# Shaping a nanobody against a bacterial regulatory protein

The nanobody covers a mostly helical surface on a putative transcriptional regulatory protein from Actinomycetota, where nonpolar side chains lie among arginines and aspartates beside a short loop.

Target sequence: MLTCETQGAALARLGRALADPNRCRILVAVLDGVSYPGRLADQLGLSRSNVSNHLACLRGCGLVVATYEGRQVRYSLADAHLARALRELVQVVLAVDTAEPCVDEALR

Starting nanobody: QVQLVETGGGLVQPGGSLRLSCTASGFTSGGLVRTWYRQAPGKQRELVAVIFSIDGETNYTDSVRGRFTISRDNTKNMVYLQMNSLKPEDTAVYYCNVFSGDSWGQGTQVTVSS

All structures and binding outcomes here are computer predictions, and none has been measured. Residues are numbered sequentially along each chain, not by an antibody scheme. Each step mutates the current lead, initially the starting nanobody, and is judged against it.

## D55N

Asp55, in the binder's CDR2, forms a salt bridge with target Arg25. What happens when it becomes asparagine?

The mutation is predicted to be severely damaging. The binder no longer settles into a reliable pose. Asparagine has nearly the same shape but no charge, so the attraction to target Arg25 probably matters.

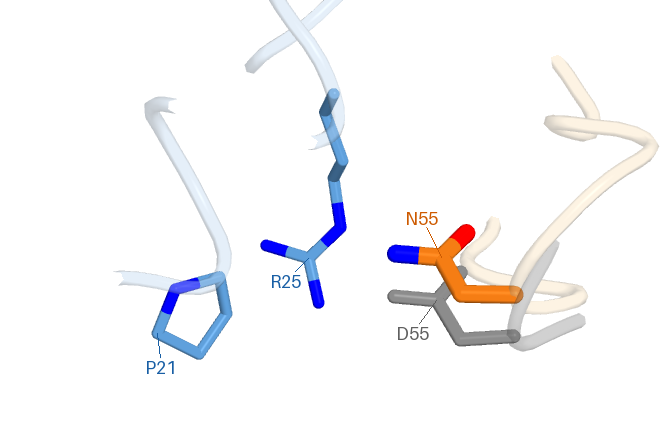
D55N overlaid on the lead's pose near target Pro21 and Arg25, with the old side chain gray, the new one orange and target residues blue. Each close-up shows one of several predicted models, with close polar atoms joined by dashes; the text follows the consensus of the predictions, so the two can differ.

## F52W

Phe52 in CDR2 rests against target Arg25, Gln43 and Leu44. How does tryptophan fare here?

It is predicted to be damaging. The binder adopts a different pose, with its Trp52 against target Leu31, Asp32, Arg87 and Val90. The double ring may be too bulky for the original site.

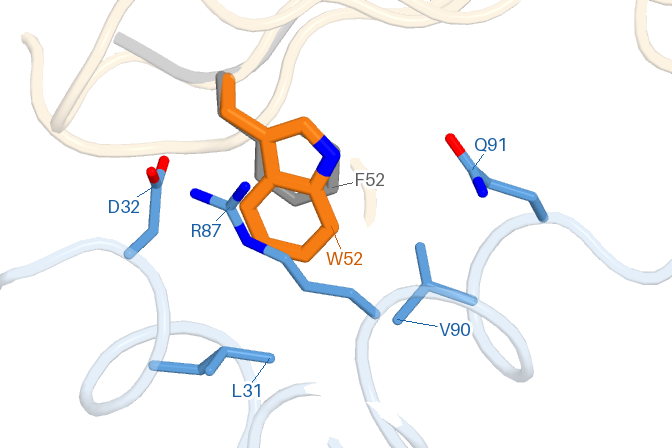
F52W, with the binders superimposed, beside target Leu31, Asp32, Arg87 and Val90.

## G31S+V50M

Gly31 in CDR1 makes a backbone hydrogen bond to target Asp32, while Val50 in CDR2 contacts target Gln43. What follows from enlarging both?

The prediction is that the pair is highly damaging. No dependable complex emerges. Serine could restrict the loop or methionine could crowd the interface, but their effects cannot be separated.

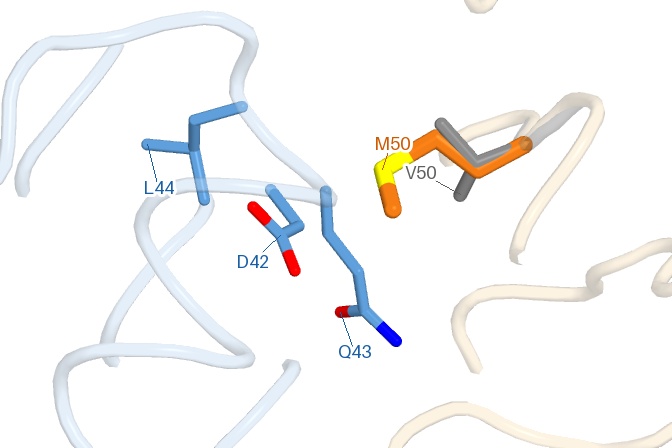
V50M overlaid on the lead's pose near target Asp42, Gln43 and Leu44.

## T35R+F52Y

Thr35 in CDR1 only grazes target Gln43, and binder Phe52 meets target Arg25, Gln43 and Leu44. What do an added charge and a ring hydroxyl do?

Together they are predicted to be severely damaging, leaving the binder without a credible placement. A positive charge near the target's arginines or a buried hydroxyl could be responsible.

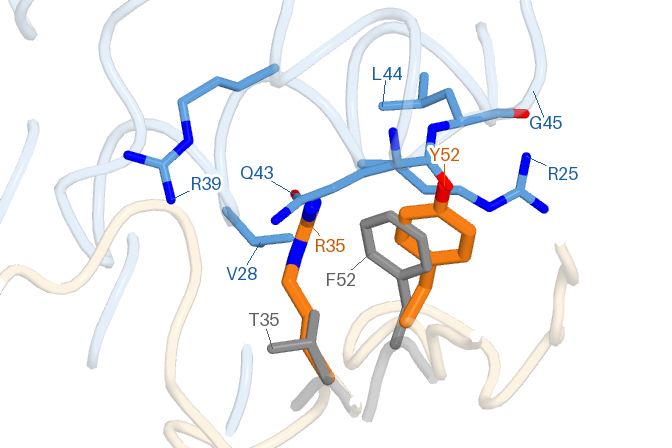
T35R+F52Y overlaid on the lead's pose near target Arg25, Arg39, Gln43 and Leu44.

## S29T+L32V

In CDR1, Ser29 brushes target Arg87, while Leu32 covers target Val28 and Val90 and hydrogen-bonds through its backbone to target Asp32. How do threonine and valine compare?

This step is predicted to be highly damaging, and the pose becomes uncertain. Valine may be too short for the nonpolar patch, although neither mutation is tested alone.

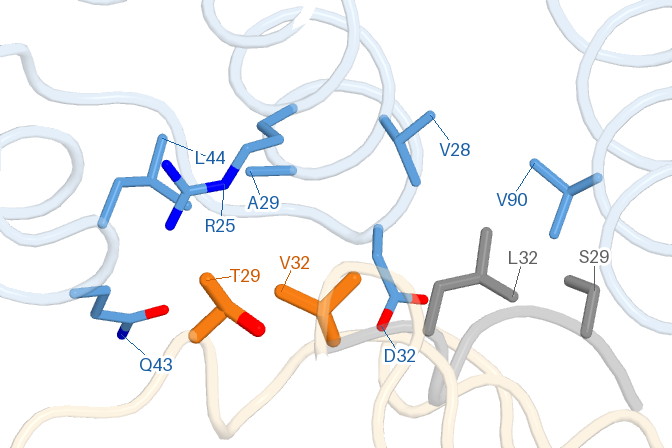
S29T+L32V with target Val28, Ala29, Asp32 and Val90.

## S29K+E57W

Binder Ser29 scarcely reaches target Arg87, and Glu57 in CDR2 lies against target Arg25 in a salt bridge. What comes of introducing lysine and tryptophan?

The pair is predicted to be advantageous, and both mutations enter the current lead. Binder Lys29 contacts target Arg87, and binder Trp57 spans target Arg25 and Leu44. Nearby hydrogen bonds rearrange, including a new one from binder Tyr37 to target Arg39. Broader packing may outweigh the lost salt bridge, but neither mutation can take sole credit.

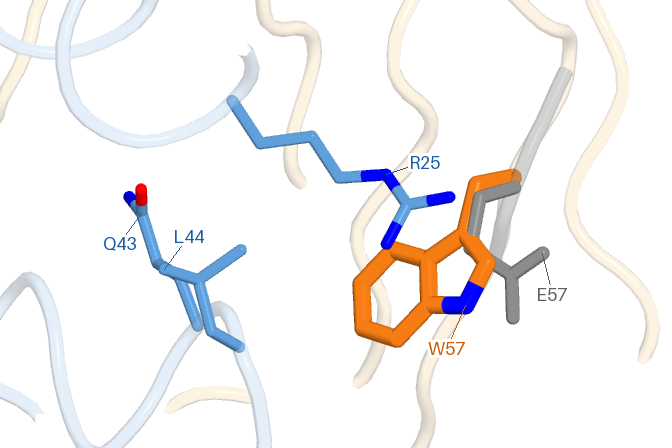
E57W beside target Arg25, Gln43 and Leu44.

## G31V+I54L

Binder Gly31 hydrogen-bonds through its backbone to target Asp32, and Ile54 in CDR2 sits against target Cys24, Val28 and Val90. What if they become valine and leucine?

The combination is predicted to be severely damaging. Binder Val31 loses the hydrogen bond, and Leu54 retains only target Cys24. Binder Lys29 and framework Leu47 also lose their contacts with target Arg87 and Asp42, respectively. Replacing the flexible glycine may disturb how CDR1 lies.

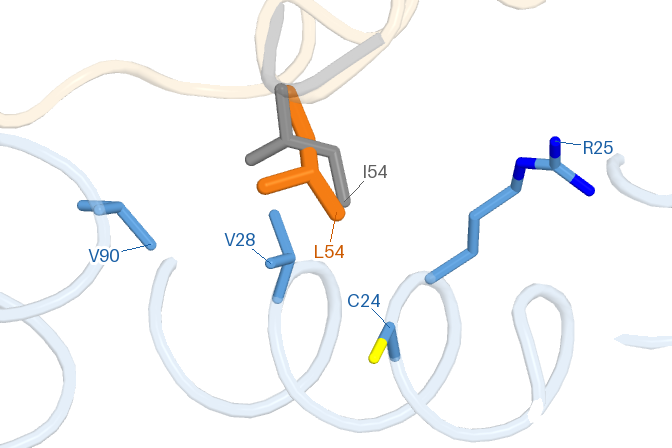
I54L beside target Cys24, Arg25, Val28 and Val90.

## F99M

Phe99 in CDR3 makes only glancing contact with target Asp32. Does methionine change anything?

It is predicted to be tolerated, with essentially no change, so the lead keeps Phe99. Methionine's contact is equally faint, although binder Ser100 loses a hydrogen bond to the backbone of target Gly33. This side chain probably contributes little.

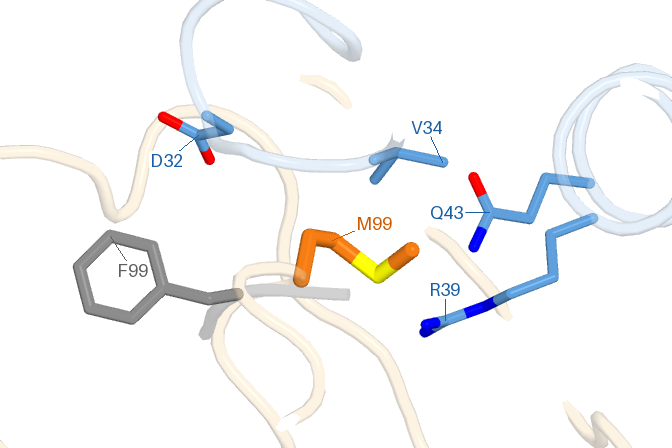
F99M near target Asp32, Val34, Arg39 and Gln43.

## I54L

Binder Ile54 touches target Cys24, Val28 and Val90. What does leucine do on its own?

Alone, it is predicted to be damaging. It reaches the same residues, while binder Tyr37 loses its hydrogen bond to target Arg39. The local contacts do not explain the result, though isoleucine's branching may fit better. The larger penalty for G31V+I54L suggests that G31V adds harm there.

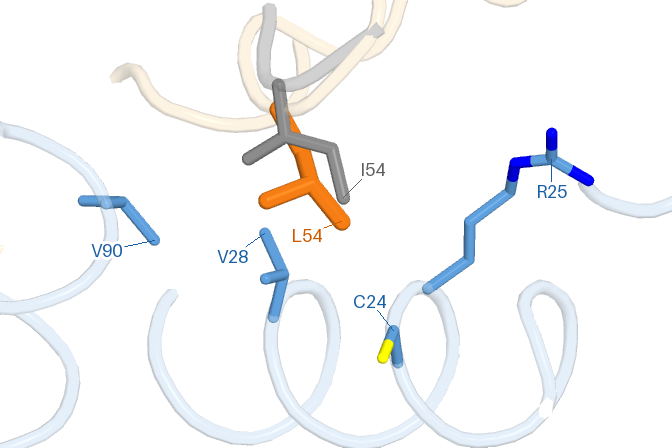
I54L among target Cys24, Arg25, Val28 and Val90.

## S100F

Ser100 in CDR3 hydrogen-bonds to the backbone of target Gly33, touches target Val34 and bonds through its own backbone to target Arg39. How does phenylalanine fare?

The ring is predicted to be highly damaging. No convincing pose remains, suggesting that a small polar residue suits this close approach to the target's loop.

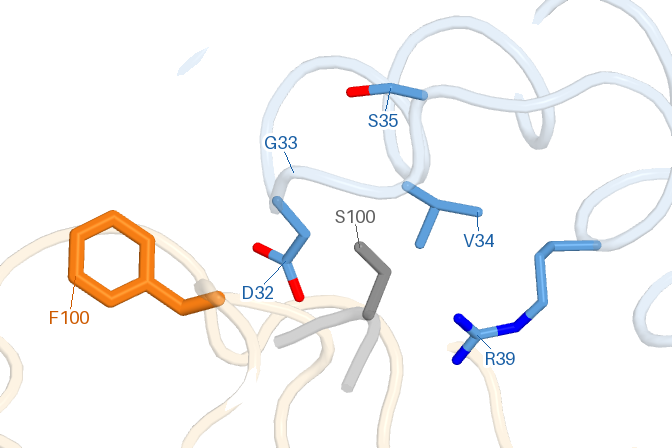
S100F overlaid on the lead's pose near target Gly33, Val34 and Arg39.

## W57L

Binder Trp57 lies across target Arg25 and Leu44. What is the effect of the smaller leucine?

This swap is predicted to be damaging. Binder Leu57 keeps target Arg25 but misses target Leu44, and neighboring contacts shift. A flat aromatic face probably bridges the two more effectively.

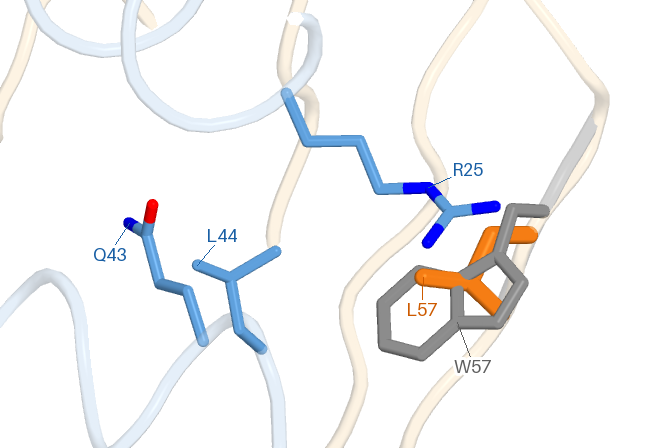
W57L beside target Arg25, Gln43 and Leu44.

## F52L

Binder Phe52 also meets target Arg25 and Leu44 in the current lead. How does leucine do at this position?

F52L is predicted to be damaging. Both contacts persist, but binder Val33 loses target Val28 and binder Leu47 loses target Asp42, while new hydrogen bonds form elsewhere. Since tryptophan also falls short, phenylalanine may have the size and shape that seat the binder best.

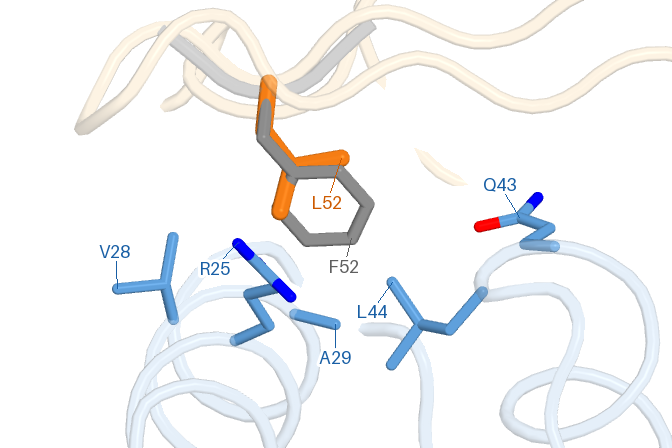
F52L near target Arg25, Val28, Gln43 and Leu44.

## L32Y

Binder Leu32 contacts target Val28, Asp32 and Val90, with a backbone hydrogen bond to that aspartate. What happens with tyrosine?

Tyrosine is predicted to be advantageous and joins S29K+E57W in the current lead. It preserves those interactions and also reaches target Leu31. Binder Phe52 gains target Val28, while binder Val33 and Tyr37 give up contacts. The ring likely covers the nonpolar patch more fully.

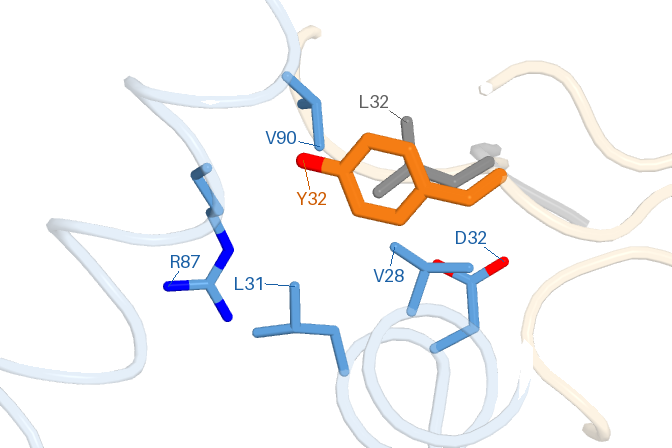
L32Y with target Val28, Leu31, Asp32, Arg87 and Val90.

## W57F

Binder Trp57 still spans target Arg25 and Leu44. How does a single ring compare?

The prediction is advantageous, and Phe57 is carried forward. It touches the same target residues, and binder Asn59 regains a hydrogen bond to the backbone of target Asp42. The smaller ring may preserve aromatic packing while letting its neighbor settle.

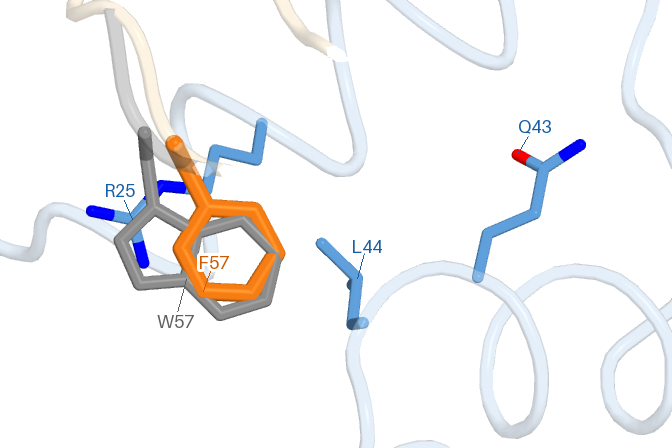
W57F beside target Arg25, Gln43 and Leu44.

## I54Y+F57W

Binder Ile54 now contacts target Cys24, Arg25, Val28 and Val90, while binder Phe57 covers target Arg25 and Leu44. What if both grow?

The pair is predicted to be damaging. Binder Tyr54 misses target Cys24, binder Asn59 loses its bond to target Asp42, and binder Lys29 comes close to the like charge of target Arg87. Undoing W57F probably explains some of the loss, leaving tyrosine's share unclear.

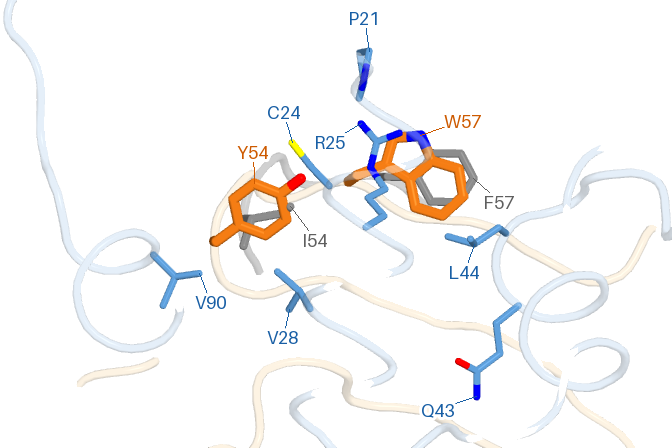
I54Y+F57W near target Cys24, Arg25, Val28, Leu44 and Val90.

## F57K

Binder Phe57 rests on target Arg25 and Leu44. What does lysine do in its place?

Lysine is predicted to be severely damaging, with no trustworthy pose. It removes the aromatic face, and its positive charge is likely repelled by target Arg25.

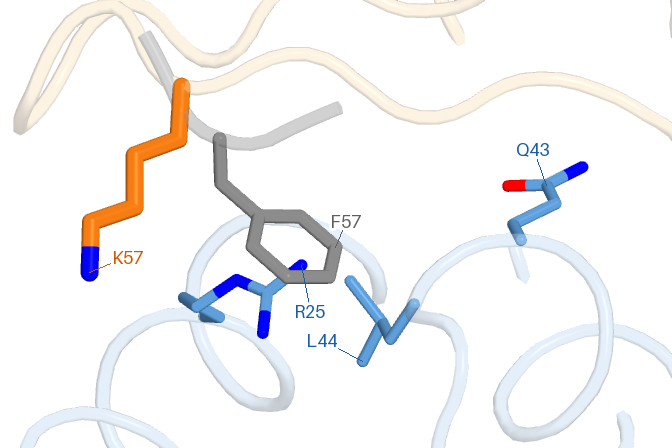
F57K beside target Arg25, Gln43 and Leu44.

## F57I+N59W

In CDR2, Phe57 touches target Arg25 and Leu44, and Asn59 hydrogen-bonds to the backbone of target Asp42. How do isoleucine and tryptophan fare?

Jointly they are predicted to be highly damaging. The binder cannot be placed reliably. Losing the ring at one position, the amide at the other, or both could account for this.

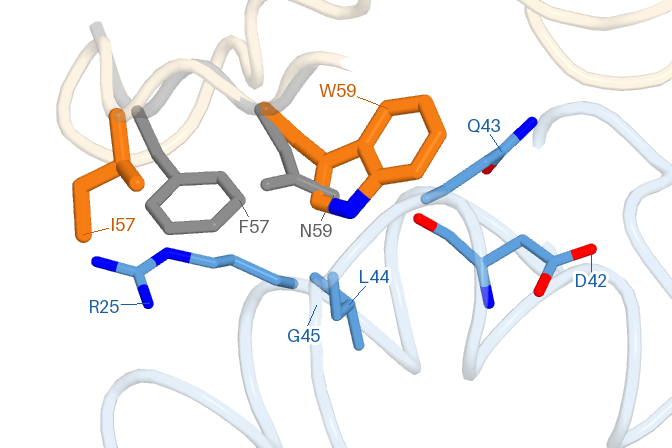
F57I+N59W overlaid on the lead's pose near target Arg25, Asp42 and Leu44.

## N59M

Binder Asn59 bonds to the backbone of target Asp42. What follows when it alone becomes methionine?

The change is predicted to be severely damaging. The pose shifts, putting binder Met59 against target Arg87, Val90, Gln91 and Leu94. Methionine's side chain cannot donate the hydrogen bond, which plausibly helps orient the binder.

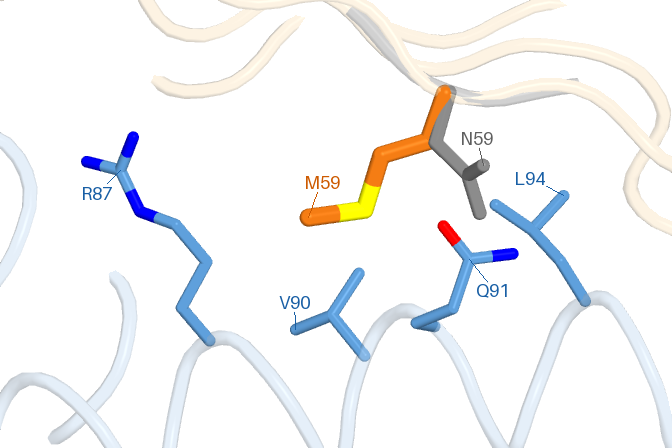
N59M, with the binders superimposed, beside target Arg87, Val90, Gln91 and Leu94.

## Y32I

Binder Tyr32 now covers target Val28, Leu31, Asp32, Arg87 and Val90, and its backbone bonds to that aspartate. How does isoleucine compare?

It is predicted to be damaging, so tyrosine stays. Binder Ile32 keeps the hydrogen bond but misses target Leu31 and Arg87, and binder Ile54 loses target Cys24. As with leucine, the shorter reach probably leaves part of the patch uncovered.

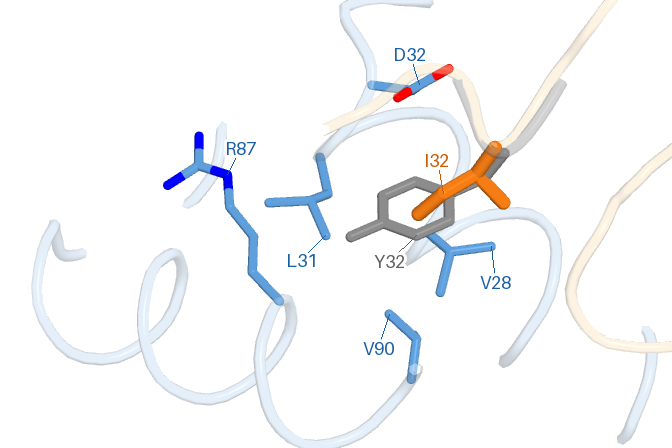
Y32I with target Val28, Leu31, Asp32, Arg87 and Val90.

## S29K+L32Y+E57F

The best design overall carries S29K+L32Y+E57F, a combination predicted to be strongly advantageous over the start.

Final nanobody: QVQLVETGGGLVQPGGSLRLSCTASGFTKGGYVRTWYRQAPGKQRELVAVIFSIDGFTNYTDSVRGRFTISRDNTKNMVYLQMNSLKPEDTAVYYCNVFSGDSWGQGTQVTVSS

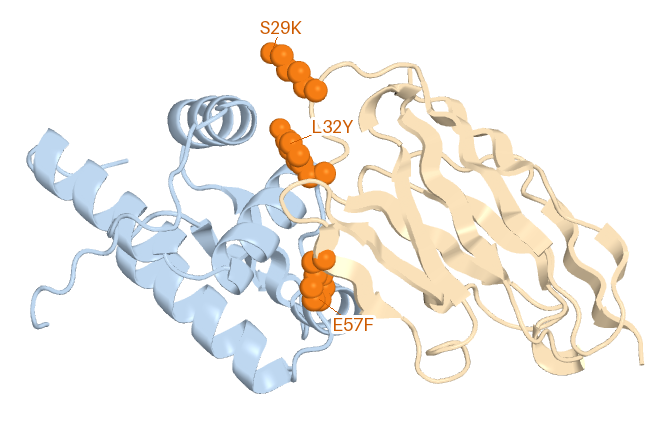
The whole final complex, with the target pale blue, the binder pale orange and the side chains of S29K+L32Y+E57F as orange spheres.

## What this target wants

The predictions favor an interface carried mainly by CDR1 and CDR2. In CDR1, they favor tyrosine at position 32 over target Val28, Leu31 and Val90, with the backbone of binder residues 31 to 33 bonded to target Asp32. Binder Lys29 contacts target Arg87, though its separate value is unknown.

In CDR2, they favor phenylalanines at 52 and 57 against target Arg25 and Leu44, isoleucine at 54 on the nonpolar patch, a negative charge at 55 for target Arg25, and asparagine at 59 for the backbone of target Asp42. In CDR3, small polar Ser100 suits the target's loop, while position 99 accepts phenylalanine or methionine.

The same predictions argue against neutralizing binder position 55, placing a positive charge at 57, resizing the side chain at 52, trading the rings at 32 or 57 for aliphatic groups, making 59 nonpolar, or adding bulk at 100. Binder Gly31 is probably best kept too, although it is only ever replaced alongside another mutation.